User: The target is a transcriptional regulator from Gammaproteobacteria, and the binder is a nanobody.

Target sequence: MMSCEQHDYIEIACLYRYPVRLTLTNGEHIAGVALDTARNDDQEECLKLRIGDEVRLLPLASLACMIAARPNPHFVQVDFD

Starting nanobody, numbered sequentially along the chain: AVQLQASGGGFVQPGGSLRLSCAASGFTFSIALSGWFRQAPGKEREFVSAILVKTGVTYYADSVKGRFTISRDNSKNTVYLQMNSLRAEDTATYYCAAVERSKVLTFGDFDYWGQGTQVTVSS

Co-folded model of the target and the binder:
């Protein structure tokens, strides 16, 4: 379960629209721009990620790691284990 | 504890190249991020470059991007900074630094620092 601090970094990435590289708990790697948090049809809280011209909702529980794609003042890497 | 030893500084003409080395010893498996900072007299210390140890992902300050390359030799626990197309404004003391593994890594809070190595770029 994601801690309040870890969740705050998700919100920071969304606020500043940071490009990120995500590793999911299933081992999948996804890169995109953090946009917002939202709930999916199953009422799970998700990260809304822009990937090219498309948007994908990724359940927060499915995130293992978020890495900054470019330097920013807030984080390099956040582990969600 | 971790000890960091920076080396490779020197005098070079504008347009020249230098390669800095940062050898880590001690409890080195705990290091998650290694990087370089620099400080010119009378100026604040500034970020230059960093590398994530596990993934190899690299970061550069805008002022050095395209001219400097950070790399790492895992077998020697050594991080390198290849500095090409050097300019007078690159003159500074260069410090290597490292961050221990943690749930959140940032660019601003490095745990270990080496002694500086002087880089001087002048005609």
């Amino acid at each position: 379960m994601m801690s309040c601090e870890q969740h705050d970094y998700i919100e920071i990435a969304c606020l500043y629209r940071y490009p990120v590289r995500l590793t999911l708990t299933n081992g999948e790697h996804i890169a995109g721009v953090a946009l917002d948090t939202a709930r999916n049809d199953d009422q799970e809280e998700c990260l809304k990620l822009r990937i090219g011209d498309e948007v994908r909702l990724l359940p927060l529980a499915s995130l293992a790691c978020m890495i900054a794609a470019r330097p920013n003042p807030h984080f390099v890497q956040v582990d969600f284990d | 504890a971790v000890q960091l030893q920076a080396s490779g500084g020197g005098f070079v003409q504008p347009g020249g190249s230098l390669r800095l080395s940062c050898a880590a010893s001690g409890f080195t498996f705990s290091i998650a991020l290694s990087g370089w900072f620099r400080q010119a007299p009378g100026k604040e210390r500034e970020f230059v470059s960093a590398i994530l140890v596990k993934t190899g992902v690299t970061y550069y300050a805008d002022s050095v991007k395209g001219r400097f390359t950070i790399s790492r030799d895992n077998s020697k626990n050594t991080v390198y900074l290849q500095m090409n197309s050097l300019r007078a404004e690159d003159t500074a003391t260069y410090y290597c630094a490292a961050v221990e593994r943690s749930k959140v890594l940032t660019f601003g809070d490095f745990d270990y620092w080496g002694q500086g190595t002087q880089v001087t770029v002048s005609s």

Expert: All the structures and shifts in binding discussed here are computational predictions, not experimental observations.

User: What happens when the nanobody takes p.Thr55Val and p.Leu105Ile together?

Expert: The modelled interaction gets stronger, and this mutant becomes the template for further changes. In CDR3, Ile105 keeps leucine's backbone hydrogen bonds with target Val76 and Gln77, and now packs against both residues instead of Gln77 alone. Isoleucine's beta-branched shape may suit this pairing with a target strand. In CDR2, position 55 only grazes target Ile67 either way. Elsewhere, binder Val57 gains contact with that Ile67, while binder Phe107 loses target Phe75. Neither change can be credited separately.

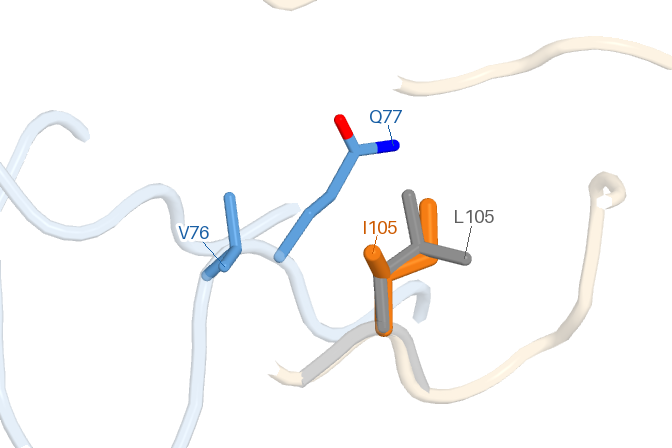
The change p.Leu105Ile beside target Val76 and Gln77, with the old side chain gray, the new one orange and target residues blue. Here and below, any dashes link polar atoms that lie close in one sampled model; the text follows the consensus of the predictions, so the two can differ.

User: What about p.Ile105Phe at the same position?

Expert: It scores below the template, so Ile105 stays. Phenylalanine makes the same backbone hydrogen bonds and packs on the same target residues, Val76 and Gln77. The contacts do not explain the drop, though a flat ring may fit this strand less well than a compact aliphatic group.

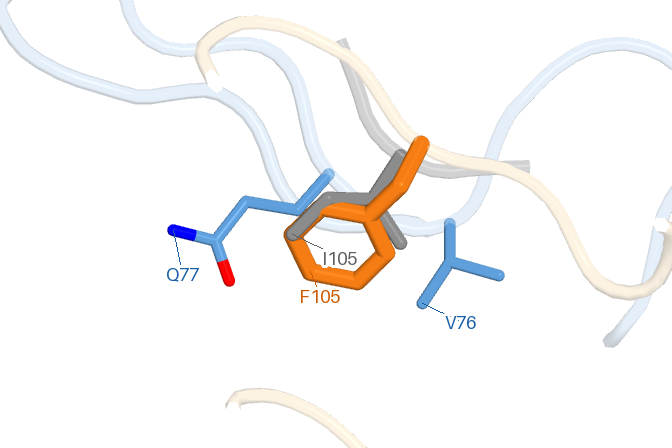
The change p.Ile105Phe with target Val76 and Gln77.

User: How does p.Leu33Val in CDR1 fare?

Expert: The modelled interaction gets much weaker. In the template, Leu33 rests against target Val76, but the mutant cannot be placed reliably, so its contacts are unknown. Valine is also hydrophobic but is a carbon shorter, which suggests that reach matters here.

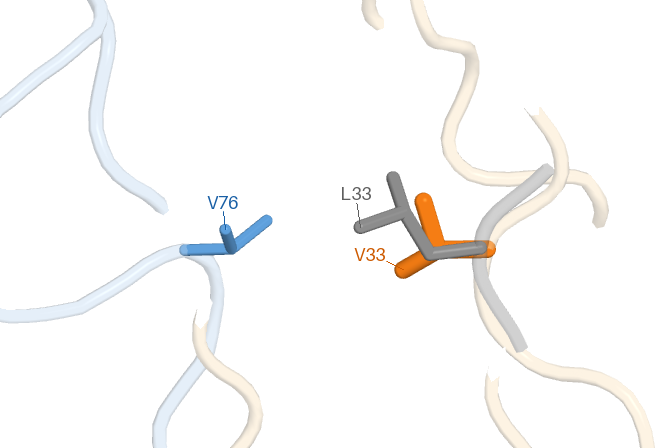
The change p.Leu33Val next to target Val76.

User: And p.Ser102His in CDR3?

Expert: This mutant scores about level with the template, which keeps Ser102. Serine and histidine both just brush target Asp79. The larger ring finds no new partner, consistent with a side chain that contributes little at the edge of the interface.

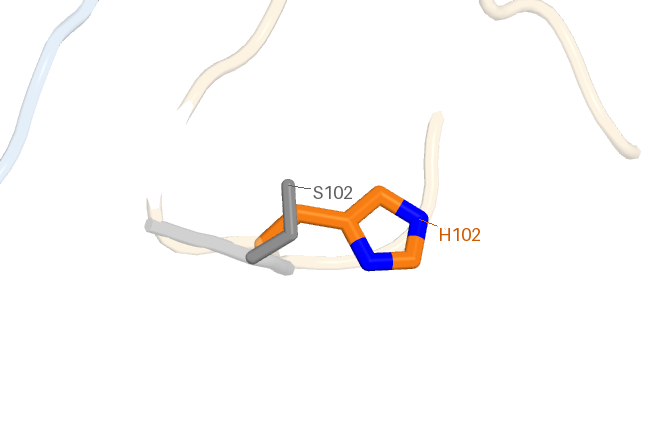
The change p.Ser102His, with no target residue near enough to draw.

User: What does p.Leu33Ser do?

Expert: It falls far below the template, and no dependable binding pose emerges. Serine is small and polar, so it probably cannot replace the nonpolar surface that binder Leu33 lays against target Val76. As with valine, shortening this side chain is costly.

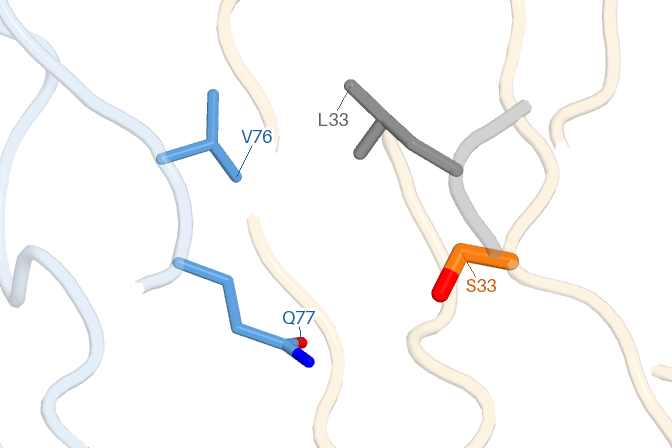
The change p.Leu33Ser near target Val76 and Gln77.

User: Suppose p.Leu33Ile is combined with p.Val104Leu.

Expert: The result is a much weaker modelled interaction. The template packs Leu33 against target Val76, and Val104 against target Tyr9 and Val78, whereas the mutant's placement is uncertain. Both changes preserve hydrophobicity but move a branch point, and the second adds bulk. Shape is therefore a plausible cause, although either change or both could be responsible.

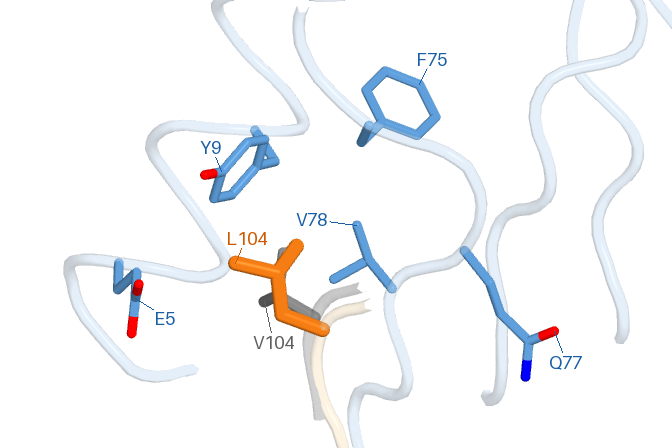
The change p.Val104Leu among target Glu5, Tyr9, Phe75, Gln77 and Val78.

User: How does p.Ile105Trp compare?

Expert: Tryptophan scores far below the template. Binder Ile105 lies along target Val76 and Gln77, backbone bonded to backbone, and the mutant yields no trustworthy arrangement to compare with that. Taken with phenylalanine's milder loss, this suggests that larger aromatic rings are increasingly hard to accommodate beside the strand.

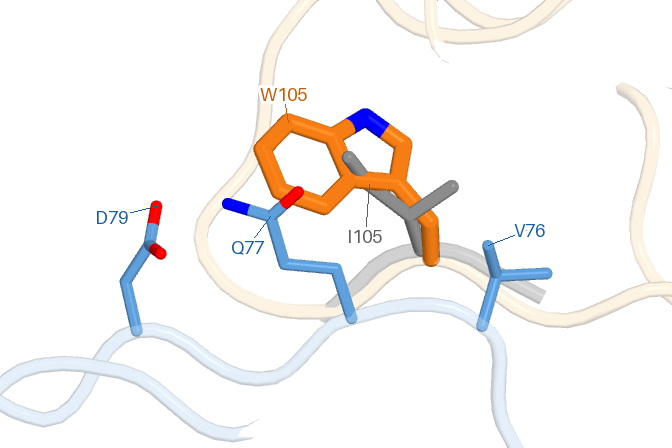
The change p.Ile105Trp with target Val76, Gln77 and Asp79.

User: In CDR2, what comes of p.Leu52Asn?

Expert: The modelled interaction becomes far weaker. Binder Leu52 covers target Ile67 and Val76, and asparagine trades that packing for a hydrogen bond to target Gln77. A salt bridge also appears between binder Arg101 and target Asp79. These polar gains apparently do not repay the loss of contact with the hydrophobic patch.

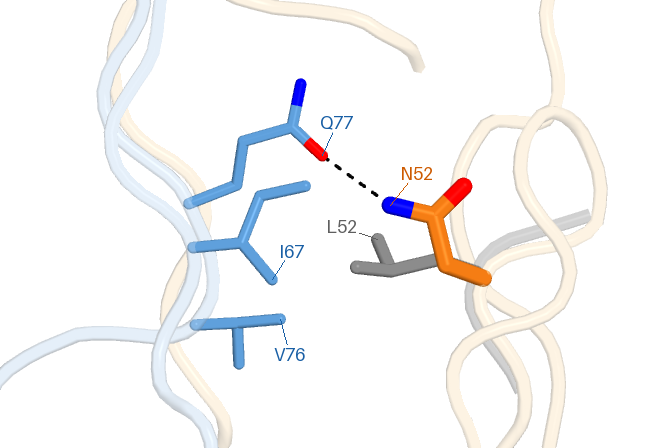
The change p.Leu52Asn beside target Ile67, Val76 and Gln77.

User: Where does p.Tyr59Leu land?

Expert: It scores far below the template. Tyr59, in CDR2, hydrogen-bonds to the backbone of target Ala68 and packs against Ala68, Arg70, Pro71 and Val76. Leucine loses both interactions with Ala68 while keeping the rest. Elsewhere, binder Leu52 picks up target Gln77 and binder Asp62 forms a salt bridge with target Arg70, but binder Lys65 brings a like charge near that arginine. The likely lesson is that hydrophobicity alone cannot replace a ring tipped with a hydroxyl.

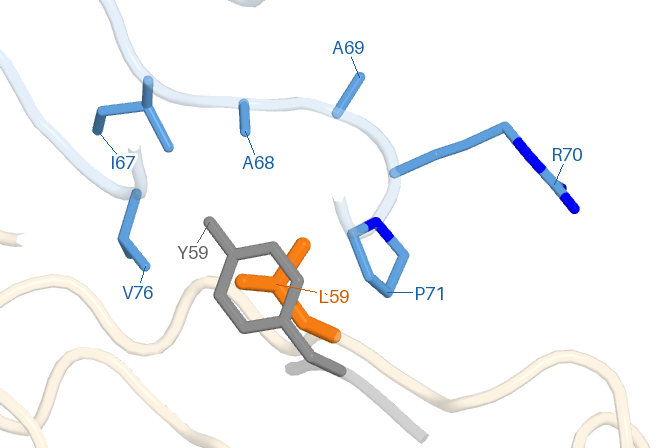
The change p.Tyr59Leu with target Ile67 through Pro71 and Val76.

User: What is the effect of p.Thr106Trp?

Expert: It makes the modelled interaction much weaker. The old and new CDR3 side chains both lie against target Phe75, so the contacts offer no clear explanation. The bulky indole might strain the binder's loop, but that is conjecture.

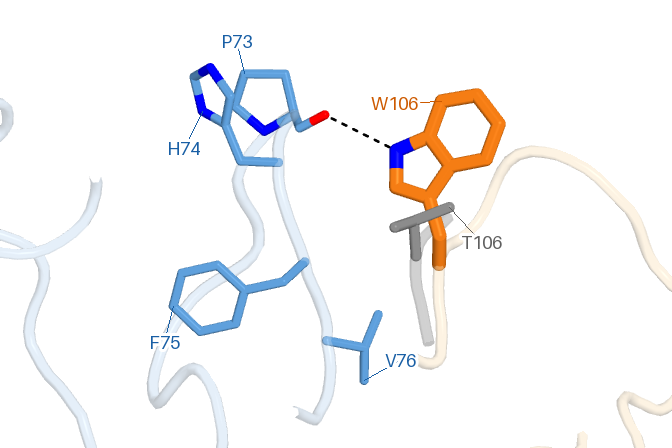
The change p.Thr106Trp near target Pro73, His74, Phe75 and Val76.

User: And p.Tyr59Asp?

Expert: This mutant scores far below the template and has no reliably predicted pose. Aspartate is short and charged, so it probably cannot both reach the backbone of target Ala68 and cover target Pro71 and Val76 as tyrosine does. Having the target's positive Arg70 nearby is evidently not enough.

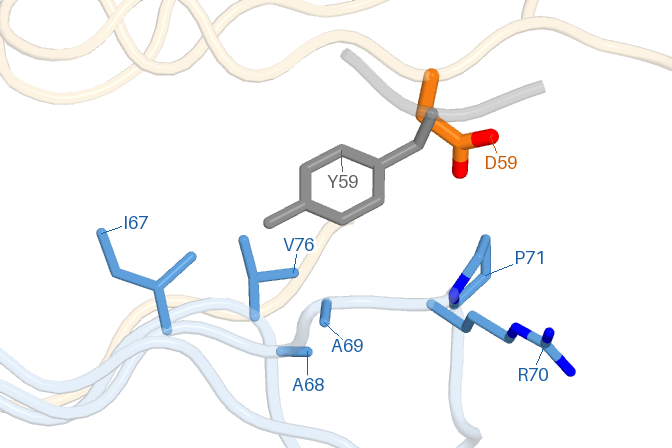
The change p.Tyr59Asp with target Ile67 through Pro71 and Val76.

User: How about p.Leu52Phe?

Expert: Here the modelled interaction gets far weaker. Binder Leu52 fits against target Ile67 and Val76, but with phenylalanine the complex is too uncertain to assign contacts. Since a polar amide and a larger hydrophobic ring both fare poorly, the site seems to favor leucine's size and shape as well as its nonpolar character.

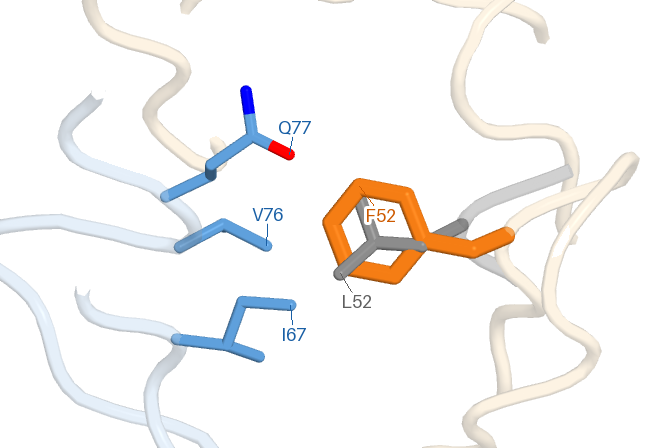
The change p.Leu52Phe beside target Ile67, Val76 and Gln77.

User: What do p.Lys103His and p.Val104Thr do as a pair?

Expert: Together they score far below the template. Binder His103 retains lysine's backbone hydrogen bond with target Asp79. Binder Thr104 still meets target Tyr9 but loses valine's contact with target Val78. Threonine puts a hydroxyl where valine has a methyl, which may suit that nonpolar neighbor poorly, though histidine's share of the loss cannot be separated out.

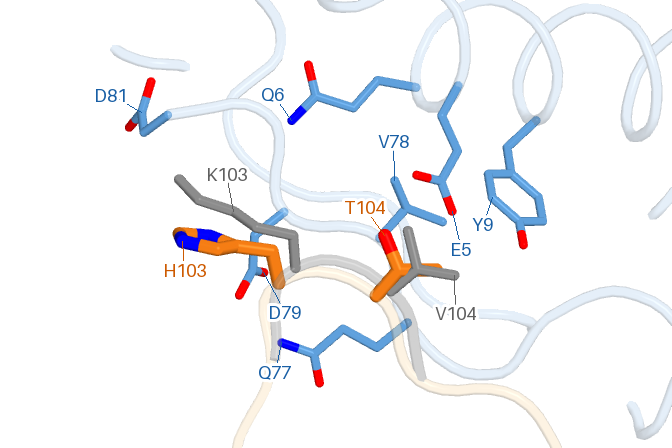
The changes p.Lys103His and p.Val104Thr among target Glu5, Gln6, Tyr9, Gln77, Val78, Asp79 and Asp81.

User: And p.Val57Ala with p.Val104Ala?

Expert: The modelled interaction is much weaker with this pair. Binder Val57 packs against target Ile67, which alanine hardly reaches. Binder Ala104 keeps target Tyr9 but loses Val78. Trimming these side chains plausibly leaves gaps in the hydrophobic packing, but which gap matters more is unresolved.

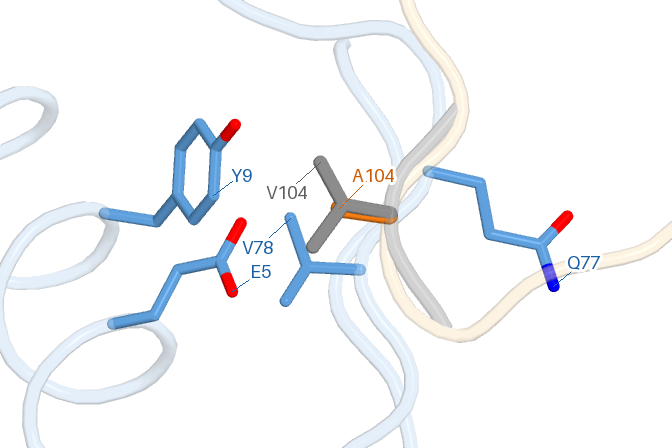
The change p.Val104Ala with target Glu5, Tyr9, Gln77 and Val78.

User: What happens with p.Glu100Leu?

Expert: It scores above the template and takes its place, so Leu100 is carried forward with Val55 and Ile105. Neither glutamate nor leucine at this CDR3 position touches the target consistently, leaving the gain unexplained by contacts. An indirect effect on the loop's shape or charge is possible.

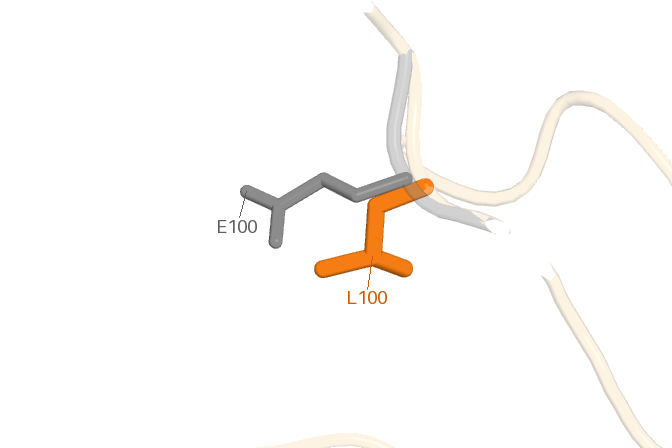
The change p.Glu100Leu, with no target residue within drawing range.

User: How do p.Val57Pro and p.Phe107Leu fare together?

Expert: The modelled interaction is essentially unchanged, and neither change is kept. Binder Pro57 rests on target Ile67 as valine does, and binder Leu107 meets target Pro71 and Val76 as phenylalanine does. Binder Phe47 also gains contact with that Pro71. Both sites may accept other nonpolar residues, although opposing effects could be cancelling.

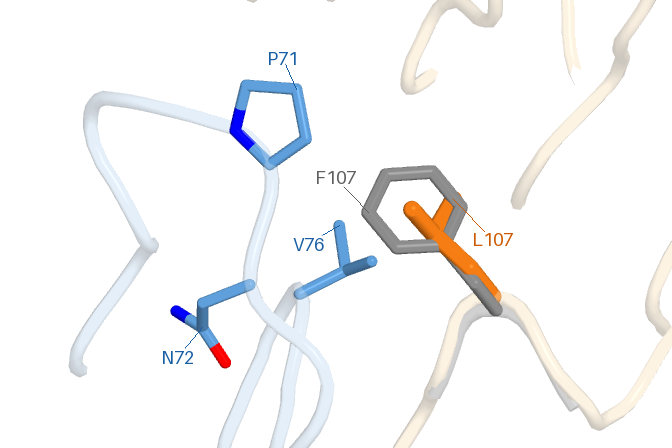
The change p.Phe107Leu near target Pro71, Asn72 and Val76.

User: What about p.Lys103Trp?

Expert: The modelled interaction gets stronger, making this mutant the template. In the preceding template, Lys103 packs against target Asp81 and forms a salt bridge with it. Tryptophan gives those up, keeps the backbone hydrogen bond with target Asp79, and spreads across the target's helical Glu5, Gln6 and Tyr9 as well as Val78 on the strand. That broad packing appears to be worth more than the charge pair.

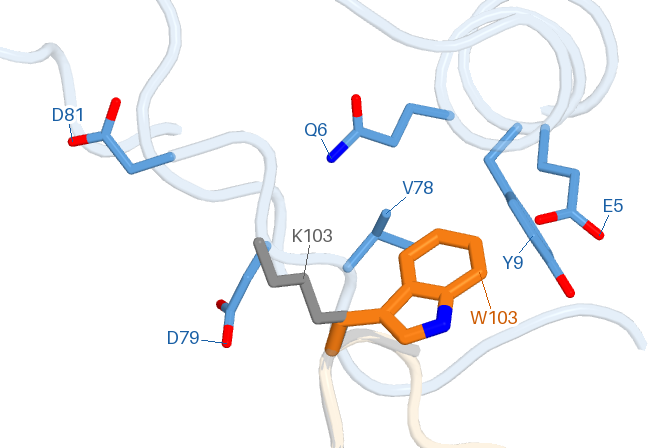
The change p.Lys103Trp among target Glu5, Gln6, Tyr9, Val78, Asp79 and Asp81.

User: What follows from p.Val57Lys plus p.Thr106Met?

Expert: The mutant scores below the template and is set aside. Binder Val57 lies against target Arg21 and Ile67, whereas lysine instead packs on target Ala69 and hydrogen-bonds to its backbone. Binder Met106 contacts target Tyr9 in place of threonine's partner, Phe75. The new contacts may be poorer substitutes, and lysine may be unwelcome near the positive Arg21, but neither change is tested alone.

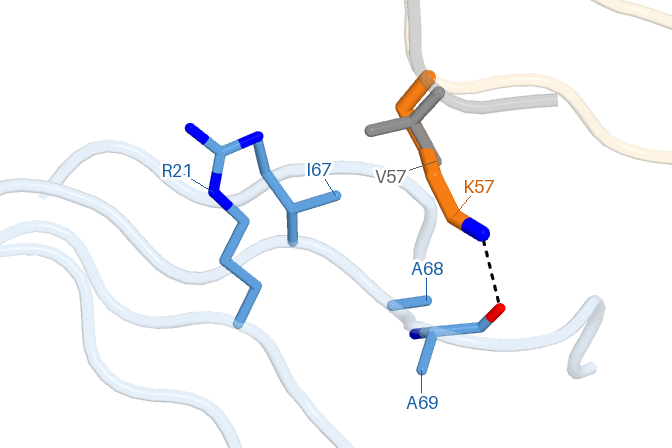
The change p.Val57Lys beside target Arg21, Ile67, Ala68 and Ala69.

User: How does p.Tyr59Arg do?

Expert: Arginine leaves the modelled interaction far weaker. It keeps a hydrogen bond to the backbone of target Ala68 and still meets Pro71, but loses tyrosine's packing on Ala68, Arg70 and Val76. Binder Val57 also loses target Arg21, and binder Thr106 loses target Phe75. The hydrogen bond thus seems insufficient without the aromatic ring's packing.

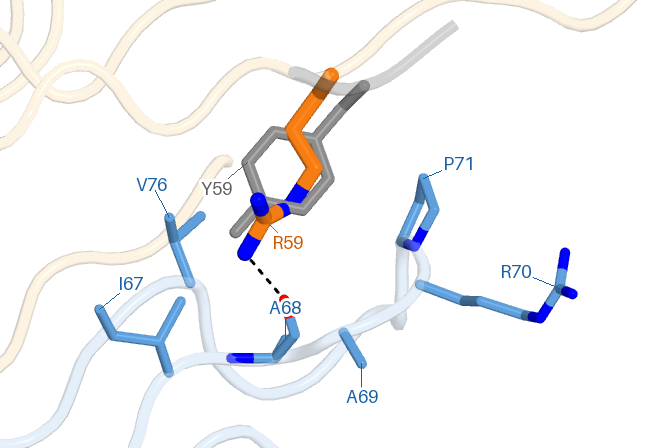
The change p.Tyr59Arg with target Ile67 through Pro71 and Val76.

User: Which design comes out best overall?

Expert: The template carrying p.Thr55Val, p.Glu100Leu, p.Lys103Trp and p.Leu105Ile, which scores far above the starting nanobody and has a confidently predicted interface.

Its sequence is: AVQLQASGGGFVQPGGSLRLSCAASGFTFSIALSGWFRQAPGKEREFVSAILVKVGVTYYADSVKGRFTISRDNSKNTVYLQMNSLRAEDTATYYCAAVLRSWVITFGDFDYWGQGTQVTVSS

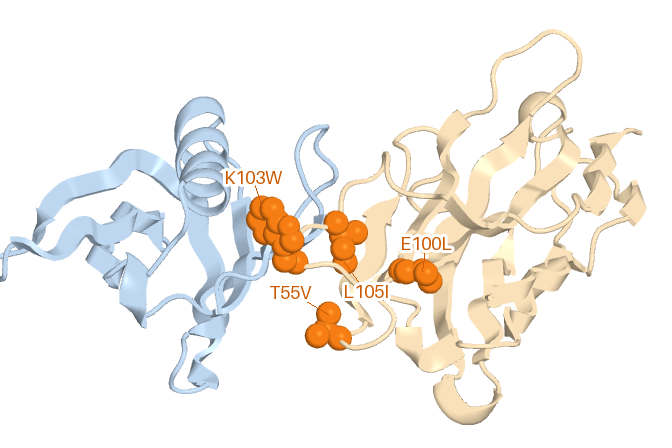
The whole final complex, with the target pale blue, the binder pale orange and side chains that differ from the start as orange spheres.

User: What does this target want from a binder?

Expert: The predictions favor closely fitted hydrophobic packing around target Val76 and Ile67, alongside a CDR3 whose backbone pairs with target Val76, Gln77 and Asp79. On the binder, leucine is preferred at both 33 and 52. Position 59 favors tyrosine, which combines broad ring packing with a hydrogen bond to the backbone of target Ala68.

In CDR3, the predictions favor a large aromatic at 103, where tryptophan spans the target's helix and strand, followed by compact, branched residues: Val104, Ile105 and Thr106. The support for Val104 comes only from paired changes, as does the suggestion that binder positions 57 and 107 accept more than one nonpolar side chain. Leucine is favored over glutamate at 100 despite having no lasting target contact.

The changes to avoid, by these predictions, are shortening binder Leu33, putting asparagine or phenylalanine at 52, replacing Tyr59, and adding aromatic bulk at 105 or 106. Above all, avoid giving up fitted packing for a new hydrogen bond or salt bridge, since the mutants that make that trade score below their templates.